# Minibinder variants against a bacterial manganese ABC transporter lipoprotein

The target is a bacterial manganese ABC transporter substrate-binding lipoprotein.

Target sequence: MWLVALLMLLSAGLLQGQEGKRLLAVCSTTQVADFTRQVVGDRWEVRSILAPGQDPHVYEIKPGDSQLVSQADLCVENGWHLEGKEWMSKLAHGANKPLVTGVEGLEPLKIEGEGITLQDPHAWFTPLNAATYVRNIVRGVSTIDPEHKAEYEARAELYLNQLRTLHLWIQRQVSQLPPSQRVLVTSHDAFGYFCAGYGFVSKSPTGWSTGDEVGGGATPERQRQVAESLRQFGVKAIFVETSVNPKLIRQIANDAGVQIGGELYSDSMGPPGSAGETYIGMMRENVLTIVHALK

Starting binder sequence: GKITRYLLKTEDGIDIDIIIEYDPDDGLYPIDFKLTKGDDTLKANFPADGDEDDFDEVLIIVAKLLKILVRLFQEKRAS

Structure prediction before any mutation:
């Protein structure tokens, strides 16, 4: 009788496994890490492989990354090849770890180039799409830790309301610009979802990837299209990005006599203490920078 | 901005303090929530989008957020 009760107590303790130690989520980028943090609060430790300012398109896996992923209870990626050559999915699958793909279930914008069609991975650039990332993360963490599913759902519901407020606020800020002035020229083609969502024309001298992938990199055709757009639309300002070398945009600005309107957060959030330290913070700061420069 | 404050108590003894301020410069209503029961406290700040004419719509959002925050507060206390 008591031996069976003792074995049941030991089995119950072993089945709970996580008493006194937090579960670990390992995320590819800073923004999917922030979404994960909003869902799990302090119940999980949340780590990102990329630091603020690092570029997911060209990142090369290090031995420390594999070690960190081997300790994860859940991995989270963006997906649609944002992580160049699928480096996050390779890490997670190589370690037999469950993986959440943030973009799952979204309708992709398409990138046409070199006779093929690709999915634009920068889907987080509307708050409405970010809501899908959050829902996918809730499903993932609730599968791993069903005991606290109600908490994860409550946190997510609060954050989804904040994302809706952000969306409405962006619409109000952008409405300060006449449609003819809604031309966004940036270092690389990261803002397609933002531009489609808020009525901008998007131009960049570097493609959707900063690497050598199809449709990526800087091309003479893209550079000509940027120069033509500056003339045709009378563009007041163009923008550099915190995670992309600004040299090409600065050269274009100098050659065209156009101002650099500021620096945008694109493939990465800002560091702790900065305006861009959260997803909502980076989106608000980007919008304020864009609207101020183009008004 | 104009400040509106609500002081509430749930049937199970959660004290709720809500401060709503209109910020005309940003077109937002910052909403500060404080929920307490015993030694437990939950604080949150959520902006609601709107202008001066949208206060009734903001109150709908406040009620929605409050319901979620009470549920979260209760879940945290139970664990």
């Amino acid at each position: 009788m008591w031996l069976v009760a003792l074995l049941m107590l030991l089995s119950a303790g072993l089945l709970q496994g996580q008493e006194g130690k937090r579960l670990l989520a390992v995320c590819s980028t800073t923004q999917v890490a922030d979404f994960t943090r909003q869902v799990v609060g302090d119940r999980w430790e949340v780590r990102s492989i990329l630091a603020p300012g690092q570029d997911p398109h060209v990142y090369e896996i290090k031995p420390g990354d594999s070690q960190l992923v081997s300790q994860a209870d859940l991995c989270v990626e963006n997906g649609w090849h944002l992580e160049g050559k699928e480096w996050m999915s390779k890490l997670a699958h190589g370690a037999n770890k469950p993986l959440v793909t943030g973009v799952e279930g979204l309708e992709p914008l398409k990138i046409e180039g070199e006779g093929i069609t690709l999915q634009d991975p920068h889907a987080w650039f509307t708050p409405l799409n970010a809501a899908t990332y959050v829902r996918n993360i809730v499903r993932g963490v609730s599968t791993i830790d069903p005991e606290h599913k109600a908490e994860y759902e409550a946190r997510a519901e609060l954050y989804l309301n904040q994302l809706r407020t952000l969306h409405l606020w962006i619409q109000r800020q952008v409405s300060q610009l006449p449609p003819s002035q809604r031309v966004l020229v940036t270092s690389h083609d990261a803002f397609g979802y933002f531009c489609a969502g808020y009525g901008f024309v998007s131009k960049s001298p570097t493609g959707w990837s900063t690497g050598d992938e199809v449709g990526g990199g800087a091309t003479p055709e893209r550079q000509r299209q940027v120069a033509e757009s500056l003339r045709q639309f009378g563009v007041k300002a163009i923008f550099v990005e915190t995670s992309v070398n600004p040299k090409l945009i600065r050269q274009i600005a100098n050659d065209a006599g156009v101002q650099i309107g500021g620096e945008l957060y694109s493939d990465s959030m800002g560091p702790p203490g900065s305006a861009g330290e959260t997803y909502i913070g980076m989106m608000r700061e980007n919008v304020l920078t864009i609207v101020h420069a183009l008004k | 901005g104009k400040i509106t404050r609500y002081l509430l108590k749930t049937e199970d003894g959660i004290d709720i303090d809500i401060i709503i301020e209109y910020d005309p410069d940003d077109g937002l209503y910052p909403i500060d929530f404080k929920l307490t029961k015993g030694d437990d406290t939950l604080k949150a700040n959520f902006p609601a989008d709107g202008d001066e004419d949208d206060f009734d719509e903001v109150l709908i959002i406040v009620a929605k957020l409050l319901k979620i925050l009470v549920r979260l507060f209760q879940e945290k206390r139970a664990s």

All structures and binding outcomes here are computer predictions, not measurements.

## E75L

With E75L, in the binder's helix, predicted binding is much stronger than for the starting design. The glutamate only grazes target A150, whereas the leucine rests against it, and a nonpolar side chain probably suits the alanine's methyl group better than a carboxylate does. The binder also shifts, trading some distant contacts for others, so the benefit may not be purely local. This variant becomes the current lead.

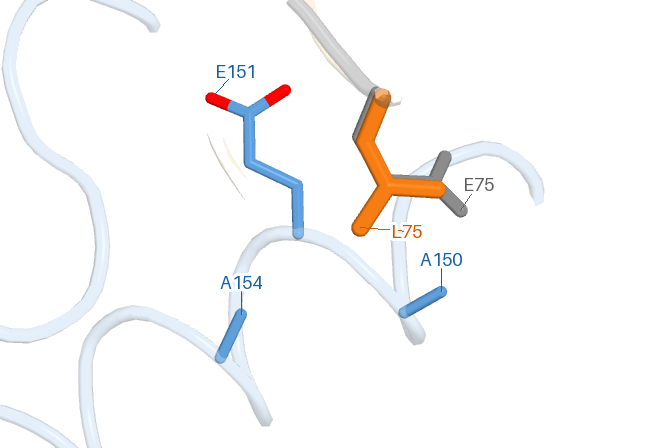
E75L beside target A150, E151 and A154, with the old side chain in gray, the new one in orange and target residues in blue. These views use one predicted model apiece and draw its polar contacts as dashes; the text goes by what most predictions agree on, which may be fewer bonds.

## A48H

A48H, on the binder's fourth strand, comes out behind the current lead in the prediction. Histidine, like alanine, hardly engages target T165. The pose moves and binder P47 loses its packing against target Q162, suggesting that the extra bulk disturbs a neighbor while adding nothing itself. A48 stays.

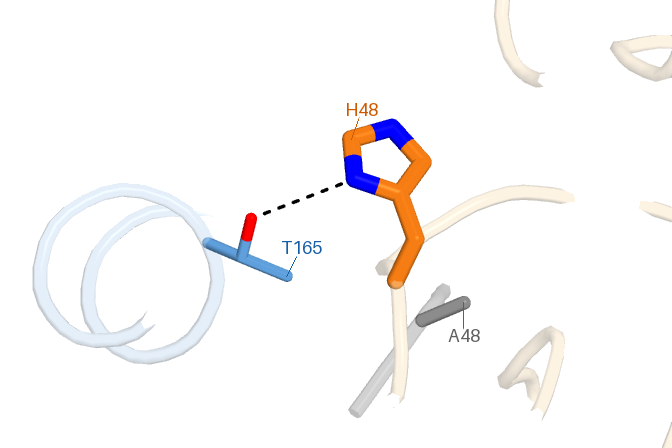
A48H on the binder, shown with target T165.

## F46L

Predicted affinity is higher with F46L, on the same strand. Phenylalanine lies against target L158 and Q162, while leucine keeps only Q162. Elsewhere, binder D49 trades target W169 for L168, and binder L28 and K64 lose contacts. These differences do not readily explain the gain. F46L joins E75L in the current lead.

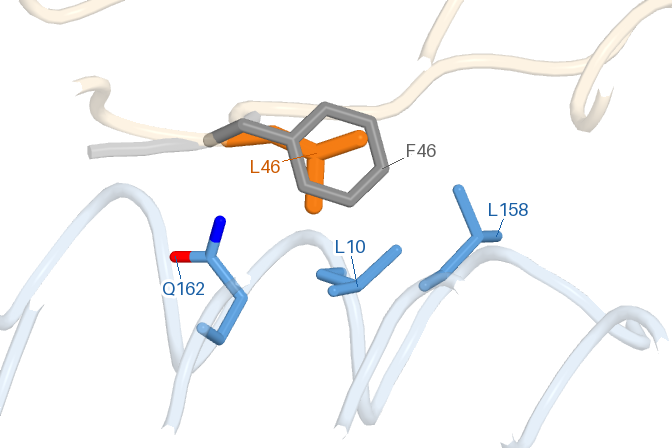
F46L near target L158 and Q162, with the old binder laid onto the new pose.

## P47F

The P47F variant, also on the fourth strand, is predicted to bind more tightly than the current lead. Phenylalanine retains the proline's backbone hydrogen bond to target Q162 and adds packing against target Q162, T165, L166, I280 and R284. Covering this partly hydrophobic patch with a large ring is the likely benefit. As the pose adjusts, binder L46 reaches target L158 and binder G27 gains a backbone hydrogen bond to target W169. The change is carried forward.

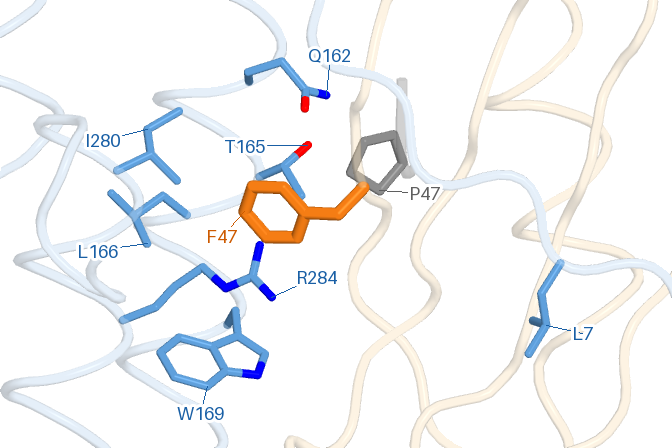
P47F among target Q162, T165, L166, W169, I280 and R284.

## D26R

D26R reverses a charge in a binder loop and leaves predicted affinity about the same. The aspartate's salt bridge to target R284 gives way to one between the arginine and target E285. The backbone hydrogen bond to target W169 and the contact with target L288 persist. Either charge apparently finds a partner here, and the current lead keeps D26.

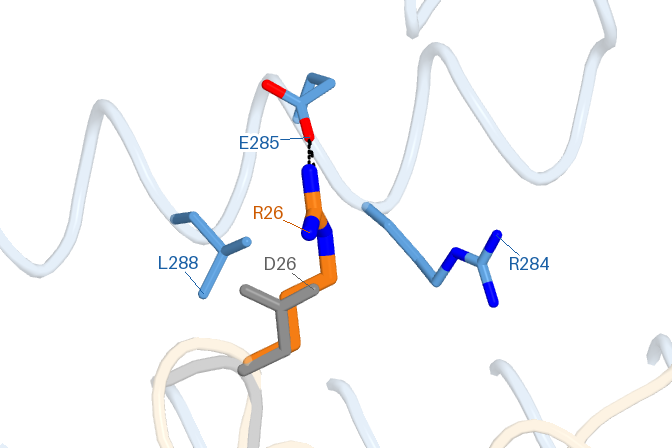
D26R with target R284, E285 and L288.

## L65N

L65N, in the binder's helix, comes out level with the current lead in the prediction. Leucine sits against target N161, whereas asparagine hydrogen-bonds to it and touches target L158. The pose shifts, and binder G50 loses its backbone hydrogen bond to target R172. Gains and losses may cancel, and the change is not adopted.

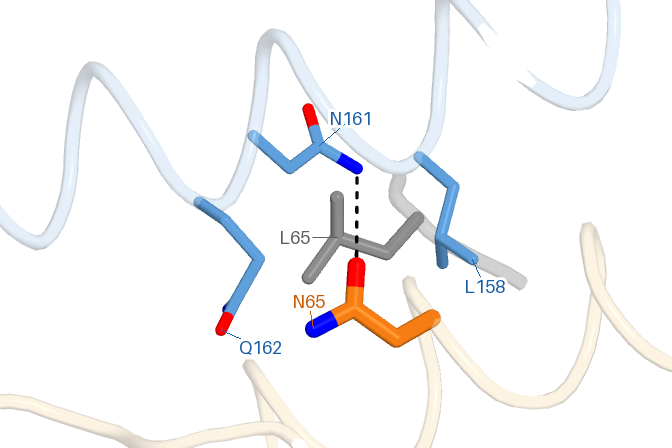
L65N alongside target L158, N161 and Q162.

## L46Y

Predicted binding is essentially unchanged by L46Y, which returns a ring to this strand position. Tyrosine meets target L158 and Q162 just as leucine does, and binder D49 and I68 gain some packing. The earlier advantage of leucine over phenylalanine therefore seems not to be a general rule against rings, although the neighboring binder residue is now F47. L46 is retained.

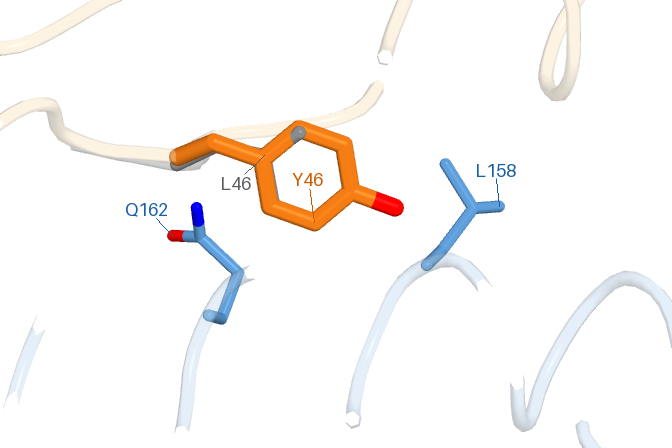
L46Y next to target L158 and Q162.

## D32F

D32F, on the binder's third strand, makes no appreciable difference to predicted affinity. Neither residue holds a lasting contact with the target, so the added hydrophobic surface presumably has nothing to cover. The current lead stands.

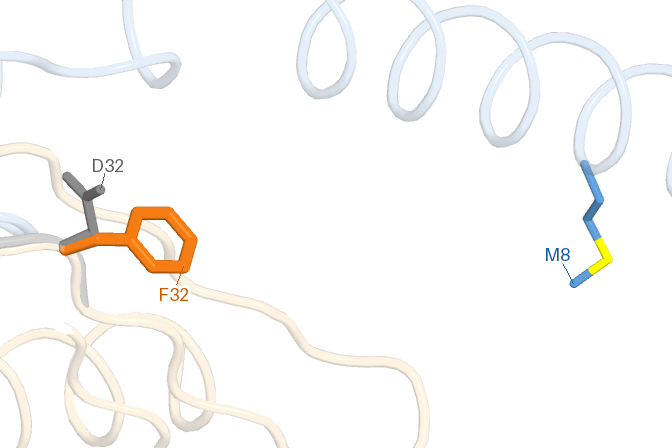
D32F on the binder, with target M8 drawn.

## I68Y

The helix variant I68Y is predicted to bind about as tightly as the current lead. Tyrosine keeps the isoleucine's contacts with target E157 and L158 and extends to target N161, but binder L65 loses its own contact there. One residue seems simply to take over from another, and I68 stays.

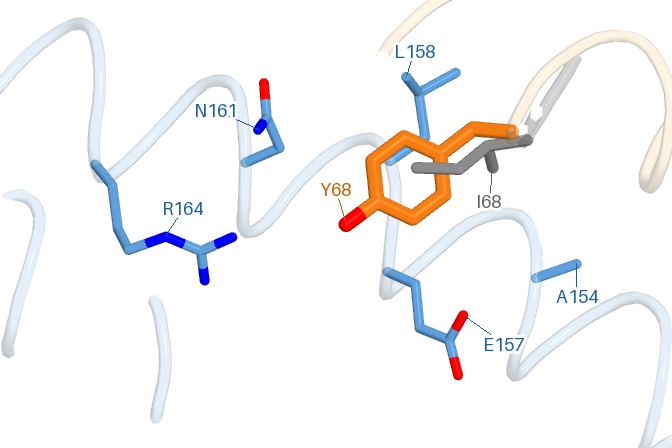
I68Y with target A154, E157, L158, N161 and R164.

## S79G

S79G, at the binder's C-terminus, is neutral in the prediction. Serine hydrogen-bonds to target R43, while glycine only brushes target R43 and H148. A hydrogen bond at a chain end may be worth little, since such residues tend to be mobile and exposed to water. The change is not kept.

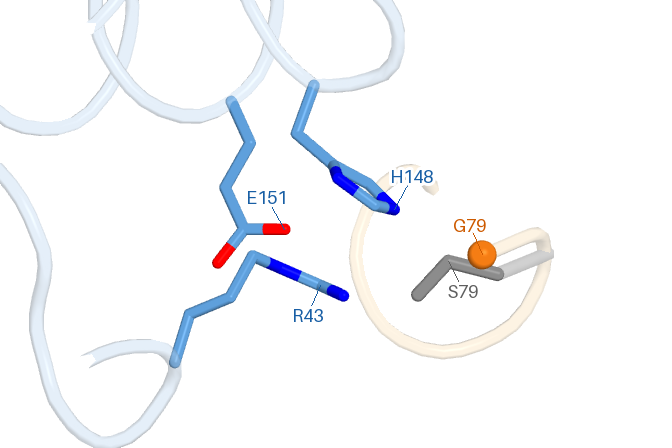
S79G near target R43, H148 and E151.

## D26W

Placing a large ring in the binder loop with D26W is expected neither to enhance nor to reduce affinity. Tryptophan lies against target W169, R284 and L288 and preserves the backbone hydrogen bond to W169. However, target R284 loses both its salt bridge to the aspartate and its contact with binder L28, which may offset the new packing. D26 remains.

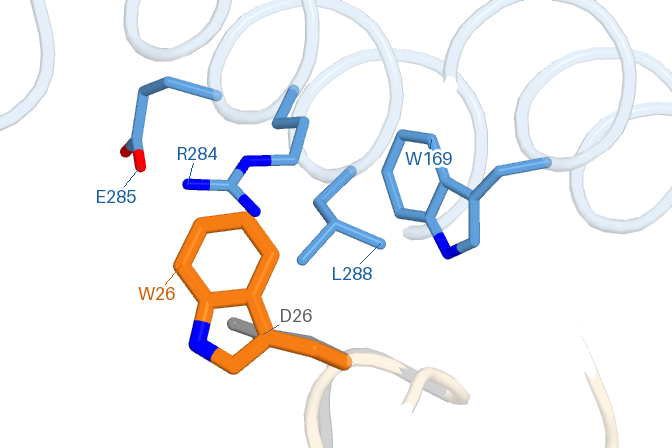
D26W beside target W169, R284, E285 and L288.

## D26N

Predicted affinity also holds steady with D26N. Asparagine gives up the salt bridge to target R284 and the packing against target L288, leaving the backbone hydrogen bond to target W169. Every residue tried here makes that bond, which suggests that the backbone matters more than the side chain. The current lead is unchanged.

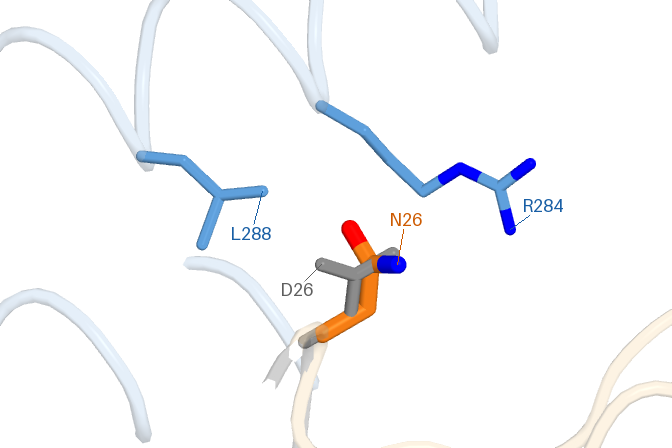
D26N shown with target R284 and L288.

## L65F

In the binder's helix, L65F yields predicted binding similar to the current lead's. Phenylalanine contacts target L158 and Q162 in place of N161, which now hydrogen-bonds to binder K64. With aliphatic, polar and aromatic residues faring alike, position 65 appears permissive. Leucine is kept.

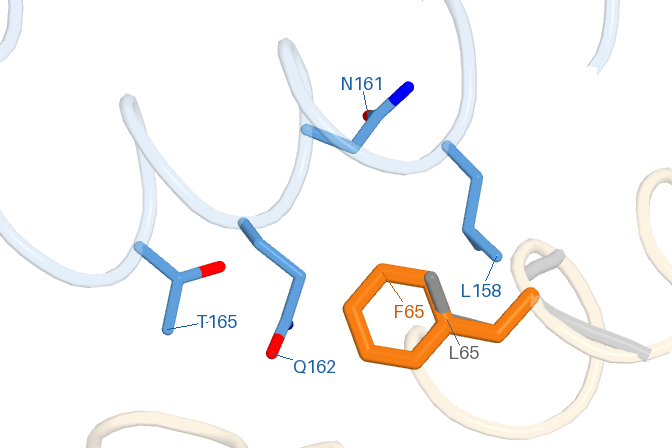
L65F among target L158, N161, Q162 and T165.

## L28Y

The loop change L28Y roughly ties with the current lead in the prediction. Both side chains rest on target W169 and R284. In the shifted pose, binder D54 gains a salt bridge to target R172, but binder G27 and G50 lose their backbone hydrogen bonds to that arginine, and binder D26 loses its salt bridge. This looks like a rearrangement without net benefit, and L28 stays.

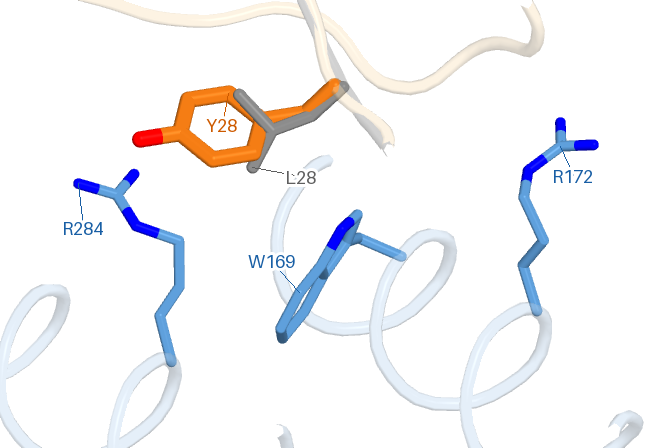
L28Y with target W169, R172 and R284.

## A44F

A44F, on the binder's fourth strand, has little effect on predicted affinity. Alanine makes no consistent target contact, whereas phenylalanine reaches target L158, and binder K76 gains a salt bridge to target E151. Binder L46, I68 and L69 already contact target L158, so there may be little left to bury. The change is set aside.

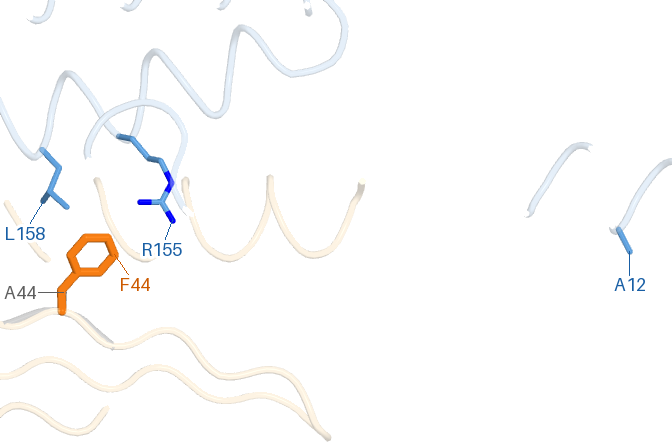
A44F near target A12, R155 and L158.

## D51E

With D51E, in a binder loop, predicted binding is neither stronger nor weaker. Aspartate scarcely reaches target R172, while the longer glutamate lies against it and forms a salt bridge. Binder D49 already pairs with that arginine, so a second acid may be redundant. D51 is retained.

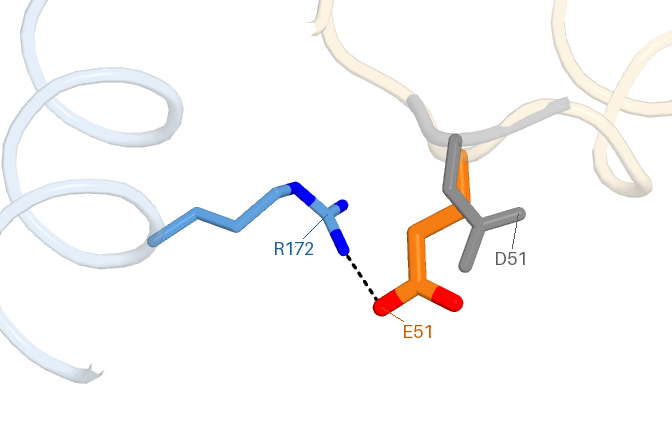
D51E on the binder, alongside target R172.

## S79Q

S79Q leaves the binder's predicted affinity about where it was. Glutamine loses the terminal serine's hydrogen bond to target R43 and finds no stable replacement. As with glycine, the result suggests that this bond is dispensable. The change is not carried forward.

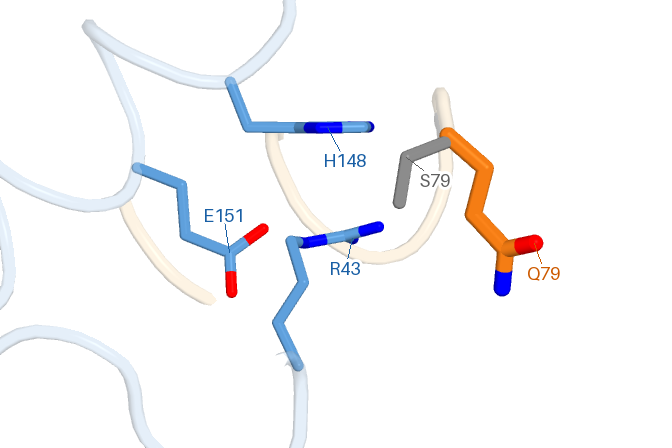
S79Q with target R43, H148 and E151.

## E75L+F46L+P47F

The best design overall carries E75L+F46L+P47F. It is predicted to bind far more tightly than the starting design, and its interface is modelled with confidence.

Final binder sequence: GKITRYLLKTEDGIDIDIIIEYDPDDGLYPIDFKLTKGDDTLKANLFADGDEDDFDEVLIIVAKLLKILVRLFQLKRAS

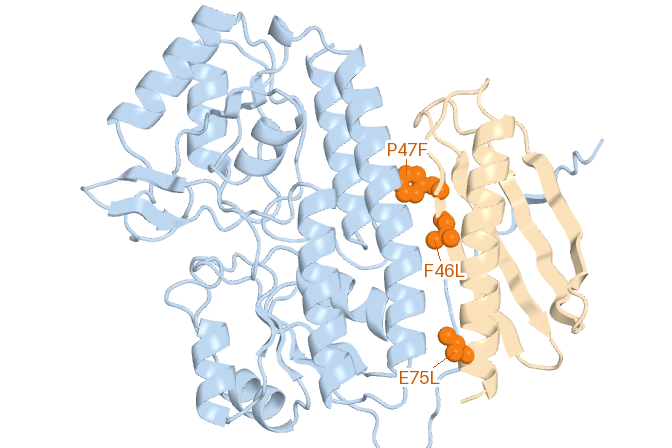
The whole complex, with the target in pale blue, the binder in pale orange and the side chains of E75L+F46L+P47F as orange spheres.

## What the predictions favor against this target

The predictions favor nonpolar packing along the target's helical surface. On the binder's helix, leucine at 75 is strongly preferred to glutamate opposite target A150. It extends the hydrophobic face formed by binder I68, L69 and L72, which covers target A154, R155, E157 and L158. On the fourth strand, phenylalanine is favored at 47, where it spans target Q162, T165, L166, I280 and R284. Beside it, leucine or tyrosine serves at 46.

The binder's loops complete the modelled interface. L28 rests on target W169 and R284, binder D49 pairs with target R172, and the binder backbone at 26, 27 and 50 supplies hydrogen bonds to target W169 and R172.

The predictions argue against glutamate at 75, proline at 47, phenylalanine at 46 (at least beside that proline), and histidine in place of the small alanine at 48. Binder positions 26, 65 and 79 tolerate varied chemistry. Larger rings at 28, 32, 44 or 68 and an extra salt bridge from 51 bring no predicted gain, so a new contact alone is not enough reason to keep a change.